An acidic protein surface poses a problem of compensation: its carboxylates are well solvated, and a binder that covers them must make up for the water they lose. The site considered here, on a type II toxin-antitoxin system MqsA family antitoxin from Rhodobacterales, mixes such groups with nonpolar side chains along β-strands. All structures and binding outcomes described are computed, and none is measured.

Target sequence: MTRSQERAANATCTCAICGHEGAKITMVDHEFDFKNGNKMHVLSASVPVVECDQCEEAYFAEGAEEIKHEAVCDFLGRLTPRAIVELRGKLNMSQAQLAKHTGIGIASIKRWEAGLVIQNAALDKQLRALEPRTEANPQRVWNPTFRTTISASAHERARNFSLRPNSNRQLEAA

Starting minibinder, 77 residues: GRSMRELMRELGLTAEAFARYGVSADSVQLFMERLMREERPSPEAEVRERIERYAARRGLPPEMAAAMLESFLRLRQ

Predicted starting complex, target first:
Amino acid sequence: MTRSQERAANATCTCAICGHEGAKITMVDHEFDFKNGNKMHVLSASVPVVECDQCEEAYFAEGAEEIKHEAVCDFLGRLTPRAIVELRGKLNMSQAQLAKHTGIGIASIKRWEAGLVIQNAALDKQLRALEPRTEANPQRVWNPTFRTTISASAHERARNFSLRPNSNRQLEAA
Amino acid sequence: GRSMRELMRELGLTAEAFARYGVSADSVQLFMERLMREERPSPEAEVRERIERYAARRGLPPEMAAAMLESFLRLRQ
Repeated sequence: MTRSQERAANATCTCAICGHEGAKITMVDHEFDFKNGNKMHVLSASVPVVECDQCEEAYFAEGAEEIKHEAVCDFLGRLTPRAIVELRGKLNMSQAQLAKHTGIGIASIKRWEAGLVIQNAALDKQLRALEPRTEANPQRVWNPTFRTTISASAHERARNFSLRPNSNRQLEAA
Repeated sequence: GRSMRELMRELGLTAEAFARYGVSADSVQLFMERLMREERPSPEAEVRERIERYAARRGLPPEMAAAMLESFLRLRQ
């Protein structure tokens, strides 16, 4: 657990459900389903959760959706929103300049950097090919603690995950 | 090694089932996992009361509360 994650886990906040000012933020290993085409996967990520001792409610704290989005990016082997922003910074480009340079629509770049949609494999490869002459960002490796269930029954069990939001995060079609 | 999520789904506690009542399956999963993480195991009667209270607050029917309890007891065993 990073220092930032440890601090989030020790923080208190106001419970959004009952108003108790002593709710706690805890990092929990959360399993969720991810549908990729006809395959269903079970992913796990350590996410911040608000837990209130007064009303016994629990819900995702700020940052949890970003962590889940990054876990899906890592599972797919695709650049995270942060990695895209970092790449663009290394190229000394604005979003508009990157769009012009690549032929990719600026709206897509904005959605990717905002964590609303994950770029498809072809577009991800195009972005990765722009890495400066230095070492490309280390390949994100699927965490061996993730597991994949590939079956018709897994499809039924896993229908509930969407890349949603408050802000749906969805894969773009290839 | 089954998880809370897997046992809940096996007992019919799917996102579709919860959505009929305006409830997120993720929220219920977080609540159930929190109960499982408690330092001292609670007696079954206490767990039942807490699950029933949670379900009533969310407008979930008694049969779903019963399935939630069964999921908890199977995982704890």

In the starting model, binder helix 3 rests Leu30 against target Val49, Ala58, Tyr59 and Phe60. Binder arginines meet target Asp33 from helix 1, Glu51 and Asp53 from helix 3, and Glu56 and Glu57 from helix 4. Each variant is made from, and compared with, the best binder so far, termed the incumbent.

With Ala25→Thr/Arg37→Leu, the binder is predicted to grip the target far worse. Both positions lie in helix 3, where Ala25 has no stable contact and Arg37 forms a salt bridge with target Glu51. Leucine cannot supply that charge, a plausible cause, but the variant yields no reliable binding geometry and the substitutions are not separated.

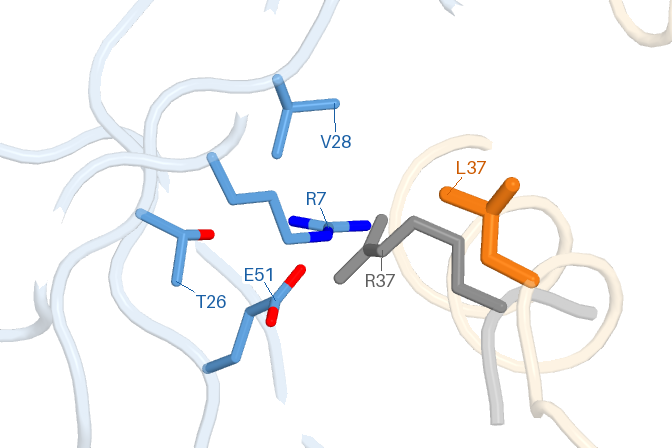
Arg37→Leu near target Val28 and Glu51, with the old side chain gray, the new one orange and target residues blue. Dashes in these pictures mark polar contacts in a single prediction; the text goes by what most predictions agree on, which may be fewer bonds.

The Ala15→Pro variant's modelled grip is no tighter or looser than before. Neither residue at this helix 2 position engages the target consistently, and the starting design remains the incumbent.

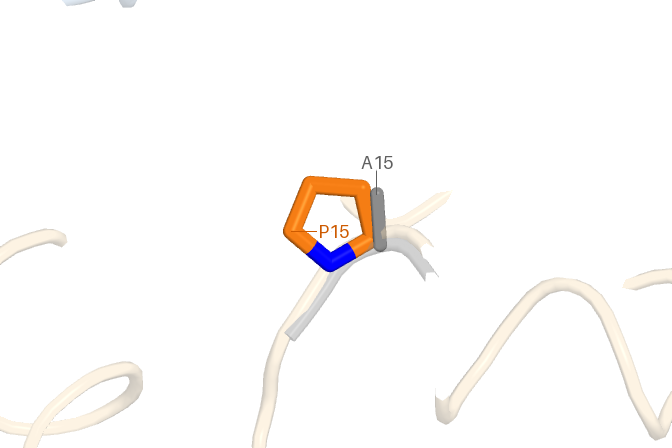
Ala15→Pro, with the old binder superposed on the new pose and no target residue in range.

After Glu16→Trp, the computed interaction is essentially undisturbed in strength. Glu16, in helix 2, only grazes target Asn160, and tryptophan finds no lasting partner although the pose shifts. The substitution is not kept.

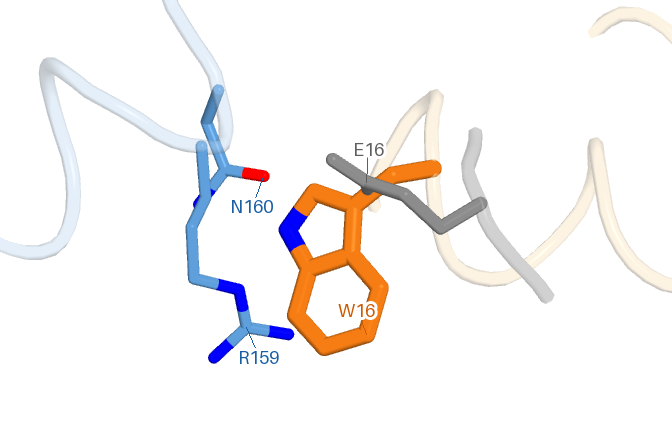
Glu16→Trp with target Arg159 and Asn160.

With Arg37→Tyr, the binder is expected to hold the target far less firmly. The salt bridge to target Glu51 disappears, tyrosine makes no steady contact in return, and the binder moves. This single substitution suggests that the charge pair is an important anchor for helix 3.

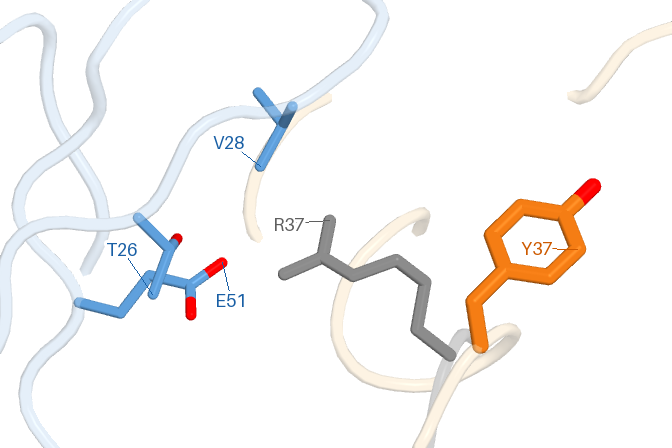
Arg37→Tyr with target Thr26, Val28 and Glu51.

With Arg34→Gln, the binder is predicted to grip worse. From helix 3, Arg34 lies against target Glu51, hydrogen-bonds to the Cys52 backbone and pairs with Asp53. In a shifted pose, glutamine retains only the packing, so a shorter, neutral side chain appears unable to replace the guanidinium group.

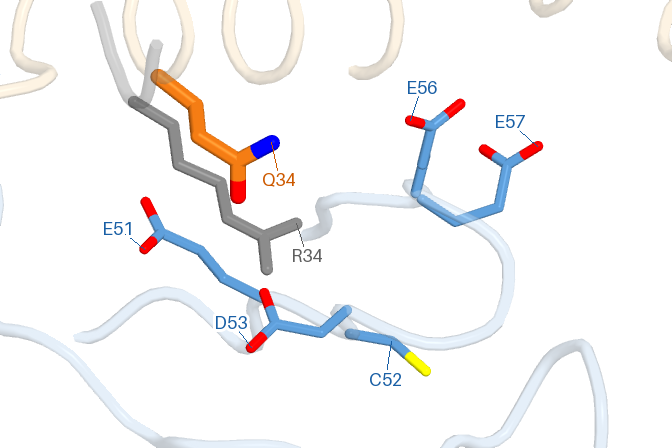
Arg34→Gln with target Glu51, Cys52 and Asp53.

The Leu30→Met/Arg37→Gln variant's modelled grip is much looser than before. It alters both the leucine on the target's nonpolar patch and the partner of target Glu51, and no dependable pose emerges. Losing Arg37 could account for the result alone, leaving the tolerance for methionine unknown.

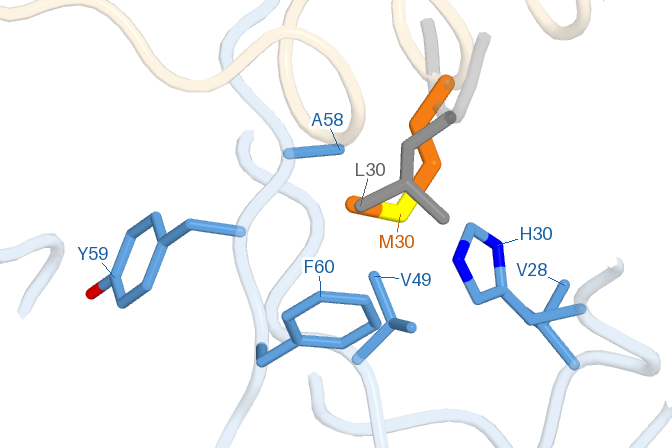
Leu30→Met with target Val49, Ala58, Tyr59 and Phe60.

Following Ser3→Thr, the computed interaction is about as strong as before. This loop residue near the binder's N terminus keeps its hydrogen bond to target Glu31 and adds packing against it. The extra methyl group brings no evident benefit, and serine stays.

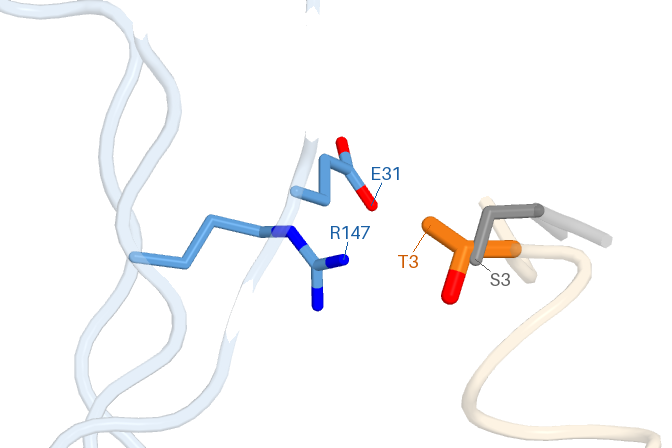
Ser3→Thr with target Glu31 and Arg147.

With Arg5→Gln, the binder is expected to hold the target more firmly, and the variant becomes the incumbent. Arg5, in helix 1, lies against target Glu31 and Val42 and pairs with Asp33, whereas glutamine keeps only the Glu31 contact. As the pose shifts, binder Gln29, Leu30 and Glu33 all engage target His30, while binder Asp26 and Arg50 lose salt bridges to target Lys68 and Glu56, respectively. The gain may therefore come from a better seating of helix 3.

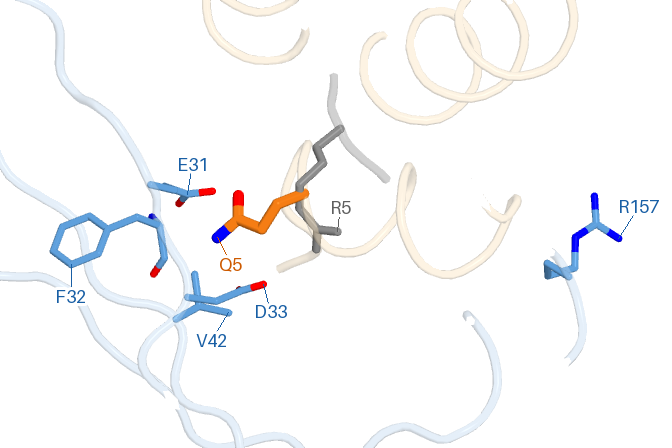
Arg5→Gln with target Glu31, Asp33 and Val42.

With Arg2→Pro, the binder is predicted to grip about the same. Neither loop residue contacts the target steadily, although binder Gln5 transfers its packing from target Glu31 to Phe32. The incumbent stands.

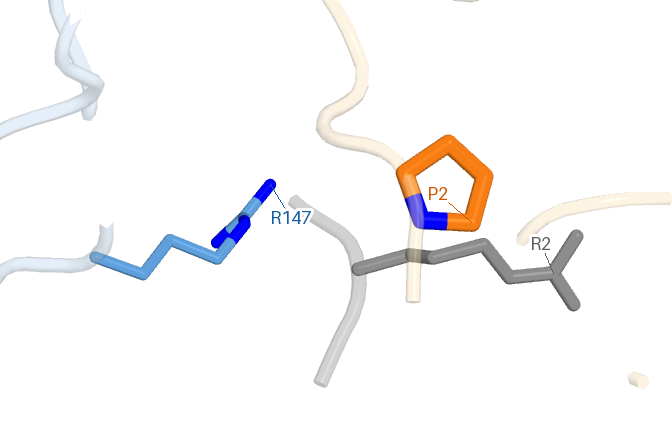
Arg2→Pro with target Arg147.

The Leu35→Val/Glu46→Pro variant's modelled grip is tighter than before, and both substitutions are carried forward. These positions, in helices 3 and 4, lack stable target contacts before and after. In the adjusted pose, binder Ser3 takes over from Gln5 against target Glu31, Gln5 hydrogen-bonds to the target Asp33 backbone, and binder Glu38 approaches the like-charged target Glu51. The contacts do not clearly explain the gain; an indirect effect on helix arrangement is possible, and neither substitution can be credited alone.

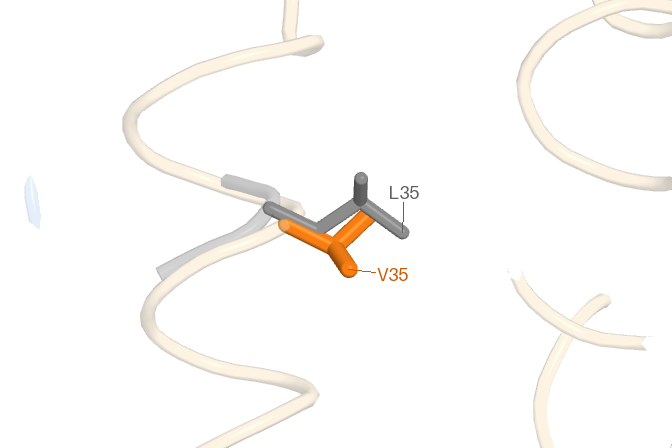
Leu35→Val, with the old binder superposed on the new pose and no target residue in range.

Due to Arg9→Lys/Ser27→Lys, the computed interaction is severely undermined. Lys9 preserves the helix 1 salt bridge to target Asp33. In helix 3, Ser27 skims target Glu57 and Ala58, and lysine adds only marginal contact with Ile17 and Tyr59. The binder moves, losing contacts from its Gln5, Glu6 and Arg57. Added bulk at position 27 may displace it, although a cost at position 9 cannot be excluded.

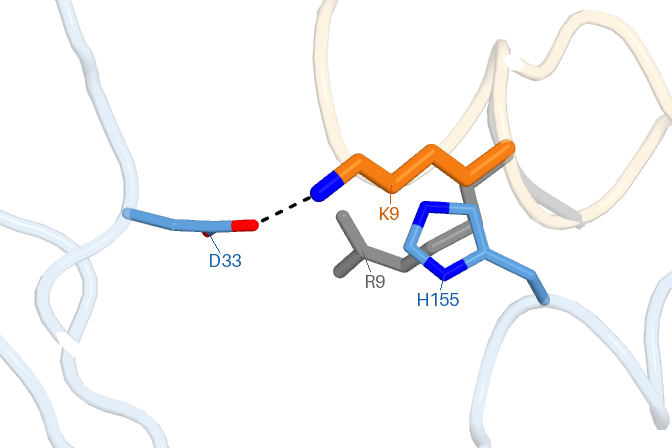
Arg9→Lys with target Asp33 and His155, the old binder superposed on the new pose.

With Glu33→Ala/Arg37→His, the binder is expected to hold far less firmly. Binder Glu33 hydrogen-bonds to target His30 and the Glu31 backbone, while Arg37 rests on target Val28 and pairs with Glu51. Neither replacement maintains a contact, and several N-terminal contacts also vanish as the pose changes. The result fits the other Arg37 replacements, so the share due to Glu33 is unresolved.

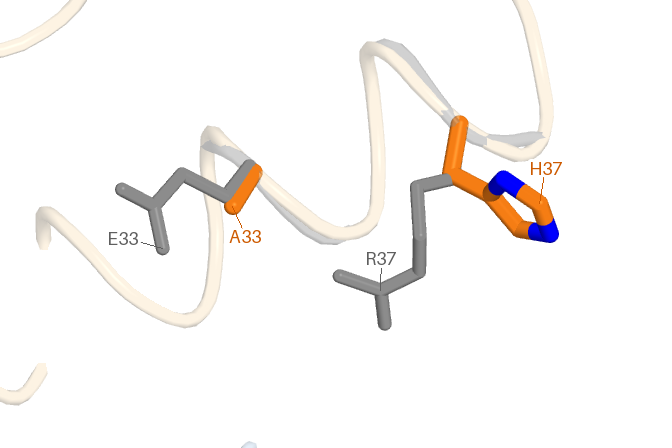
Glu33→Ala/Arg37→His, with the old binder superposed on the new pose and no target residue in range.

With Arg58→Phe, the binder is predicted to grip far worse. Phenylalanine in helix 4 still lies against target Glu57 but cannot form arginine's salt bridge, and binder Arg57 loses its pairing with target Glu56 in the altered pose. New contacts from binder Ser27 and Phe31 do not compensate, suggesting that this acidic stretch needs a countercharge at position 58.

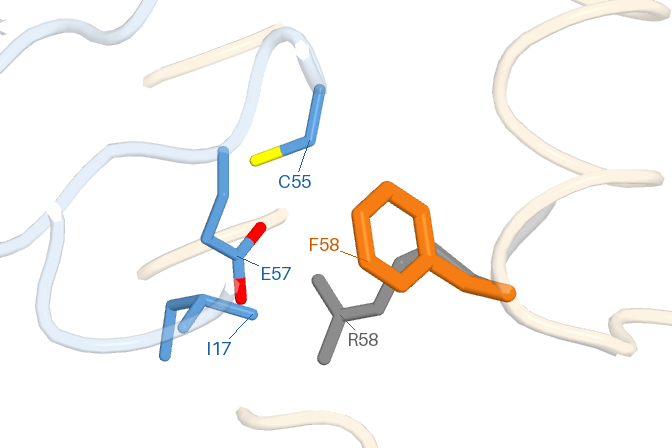
Arg58→Phe with target Ile17, Cys55 and Glu57, the old binder superposed on the new pose.

The Gln5→Pro variant's modelled grip is tighter than before, making it the incumbent. Glutamine's packing against target Phe32 and Asp33 and its hydrogen bonds to Asp33 give way to proline packing against Glu31 and Val42. The pose shifts and some contacts elsewhere are lost. Proline is often tolerated early in a helix, and its compact, rigid ring may suit the nonpolar surface at Val42 better than a flexible polar side chain.

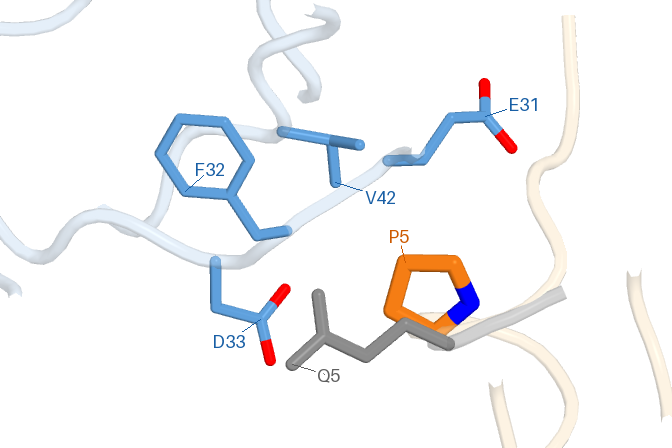
Gln5→Pro with target Glu31, Phe32, Asp33 and Val42, the old binder superposed on the new pose.

After Pro41→Asn, the computed strength of the interaction is essentially unchanged. This binder loop position has no persistent contact in either form. A shift in pose lets binder Arg58 hydrogen-bond to the target Cys55 backbone, without evident advantage, and proline is retained.

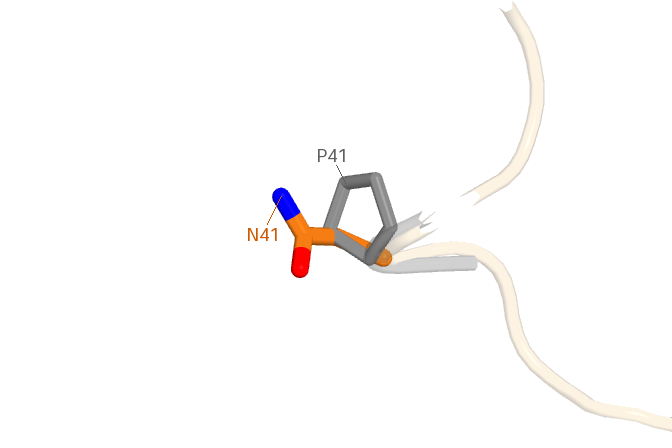
Pro41→Asn, with no target residue near enough to draw.

With Tyr54→Lys, the binder is expected to hold the target less firmly. In helix 4, tyrosine's packing against target Glu57 is exchanged for a salt bridge, while the pose shifts and binder Glu33 loses its hydrogen bond to the target Glu31 backbone. Because binder Arg58 already pairs with Glu57, another cation may be worth less than the aromatic ring.

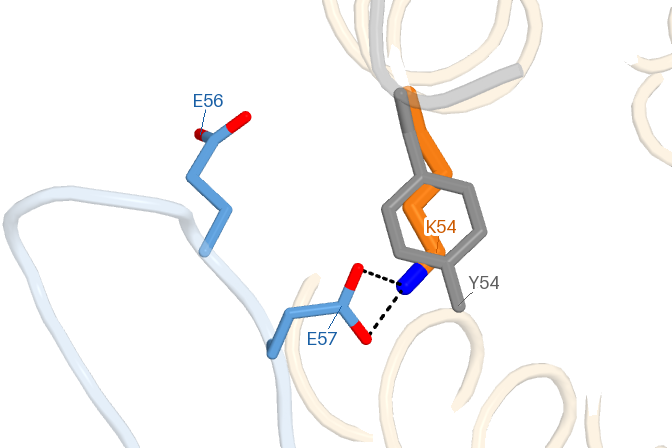
Tyr54→Lys with target Glu56 and Glu57.

The best design overall carries Arg5→Pro/Leu35→Val/Glu46→Pro. It is predicted to bind far better than the starting design, and its interface is modelled with confidence.

Final sequence: GRSMPELMRELGLTAEAFARYGVSADSVQLFMERVMREERPSPEAPVRERIERYAARRGLPPEMAAAMLESFLRLRQ

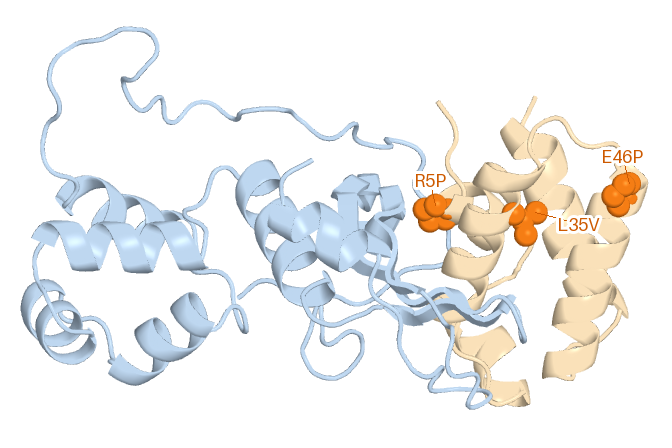
The final complex, with the target pale blue, the binder pale orange and the side chains that differ from the start as orange spheres.

The predictions favor a binder that meets this target's carboxylates with specifically placed arginines: Arg37 at target Glu51, Arg34 at Glu51, Asp53 and the Cys52 backbone, and Arg58 at Glu57. They prefer tyrosine to lysine at binder position 54, and a compact, uncharged proline at position 5 against target Glu31 and Val42. Binder Val35 and Pro46 are favored as a pair, apparently indirectly. Binder Leu30 on the nonpolar patch and Glu33 at target His30 occupy the center of the modelled interface, flanked by Arg9 at target Asp33 and by Arg50 and Arg53 at target Glu56, although none of these is tested alone.

The predictions disfavor replacing Arg34, Arg37 or Arg58 with uncharged residues, and introducing lysines together at positions 9 and 27. They also argue against indiscriminate positive charge, since at binder positions 5 and 54 a side chain that packs against this acidic target fares better than one that forms a salt bridge.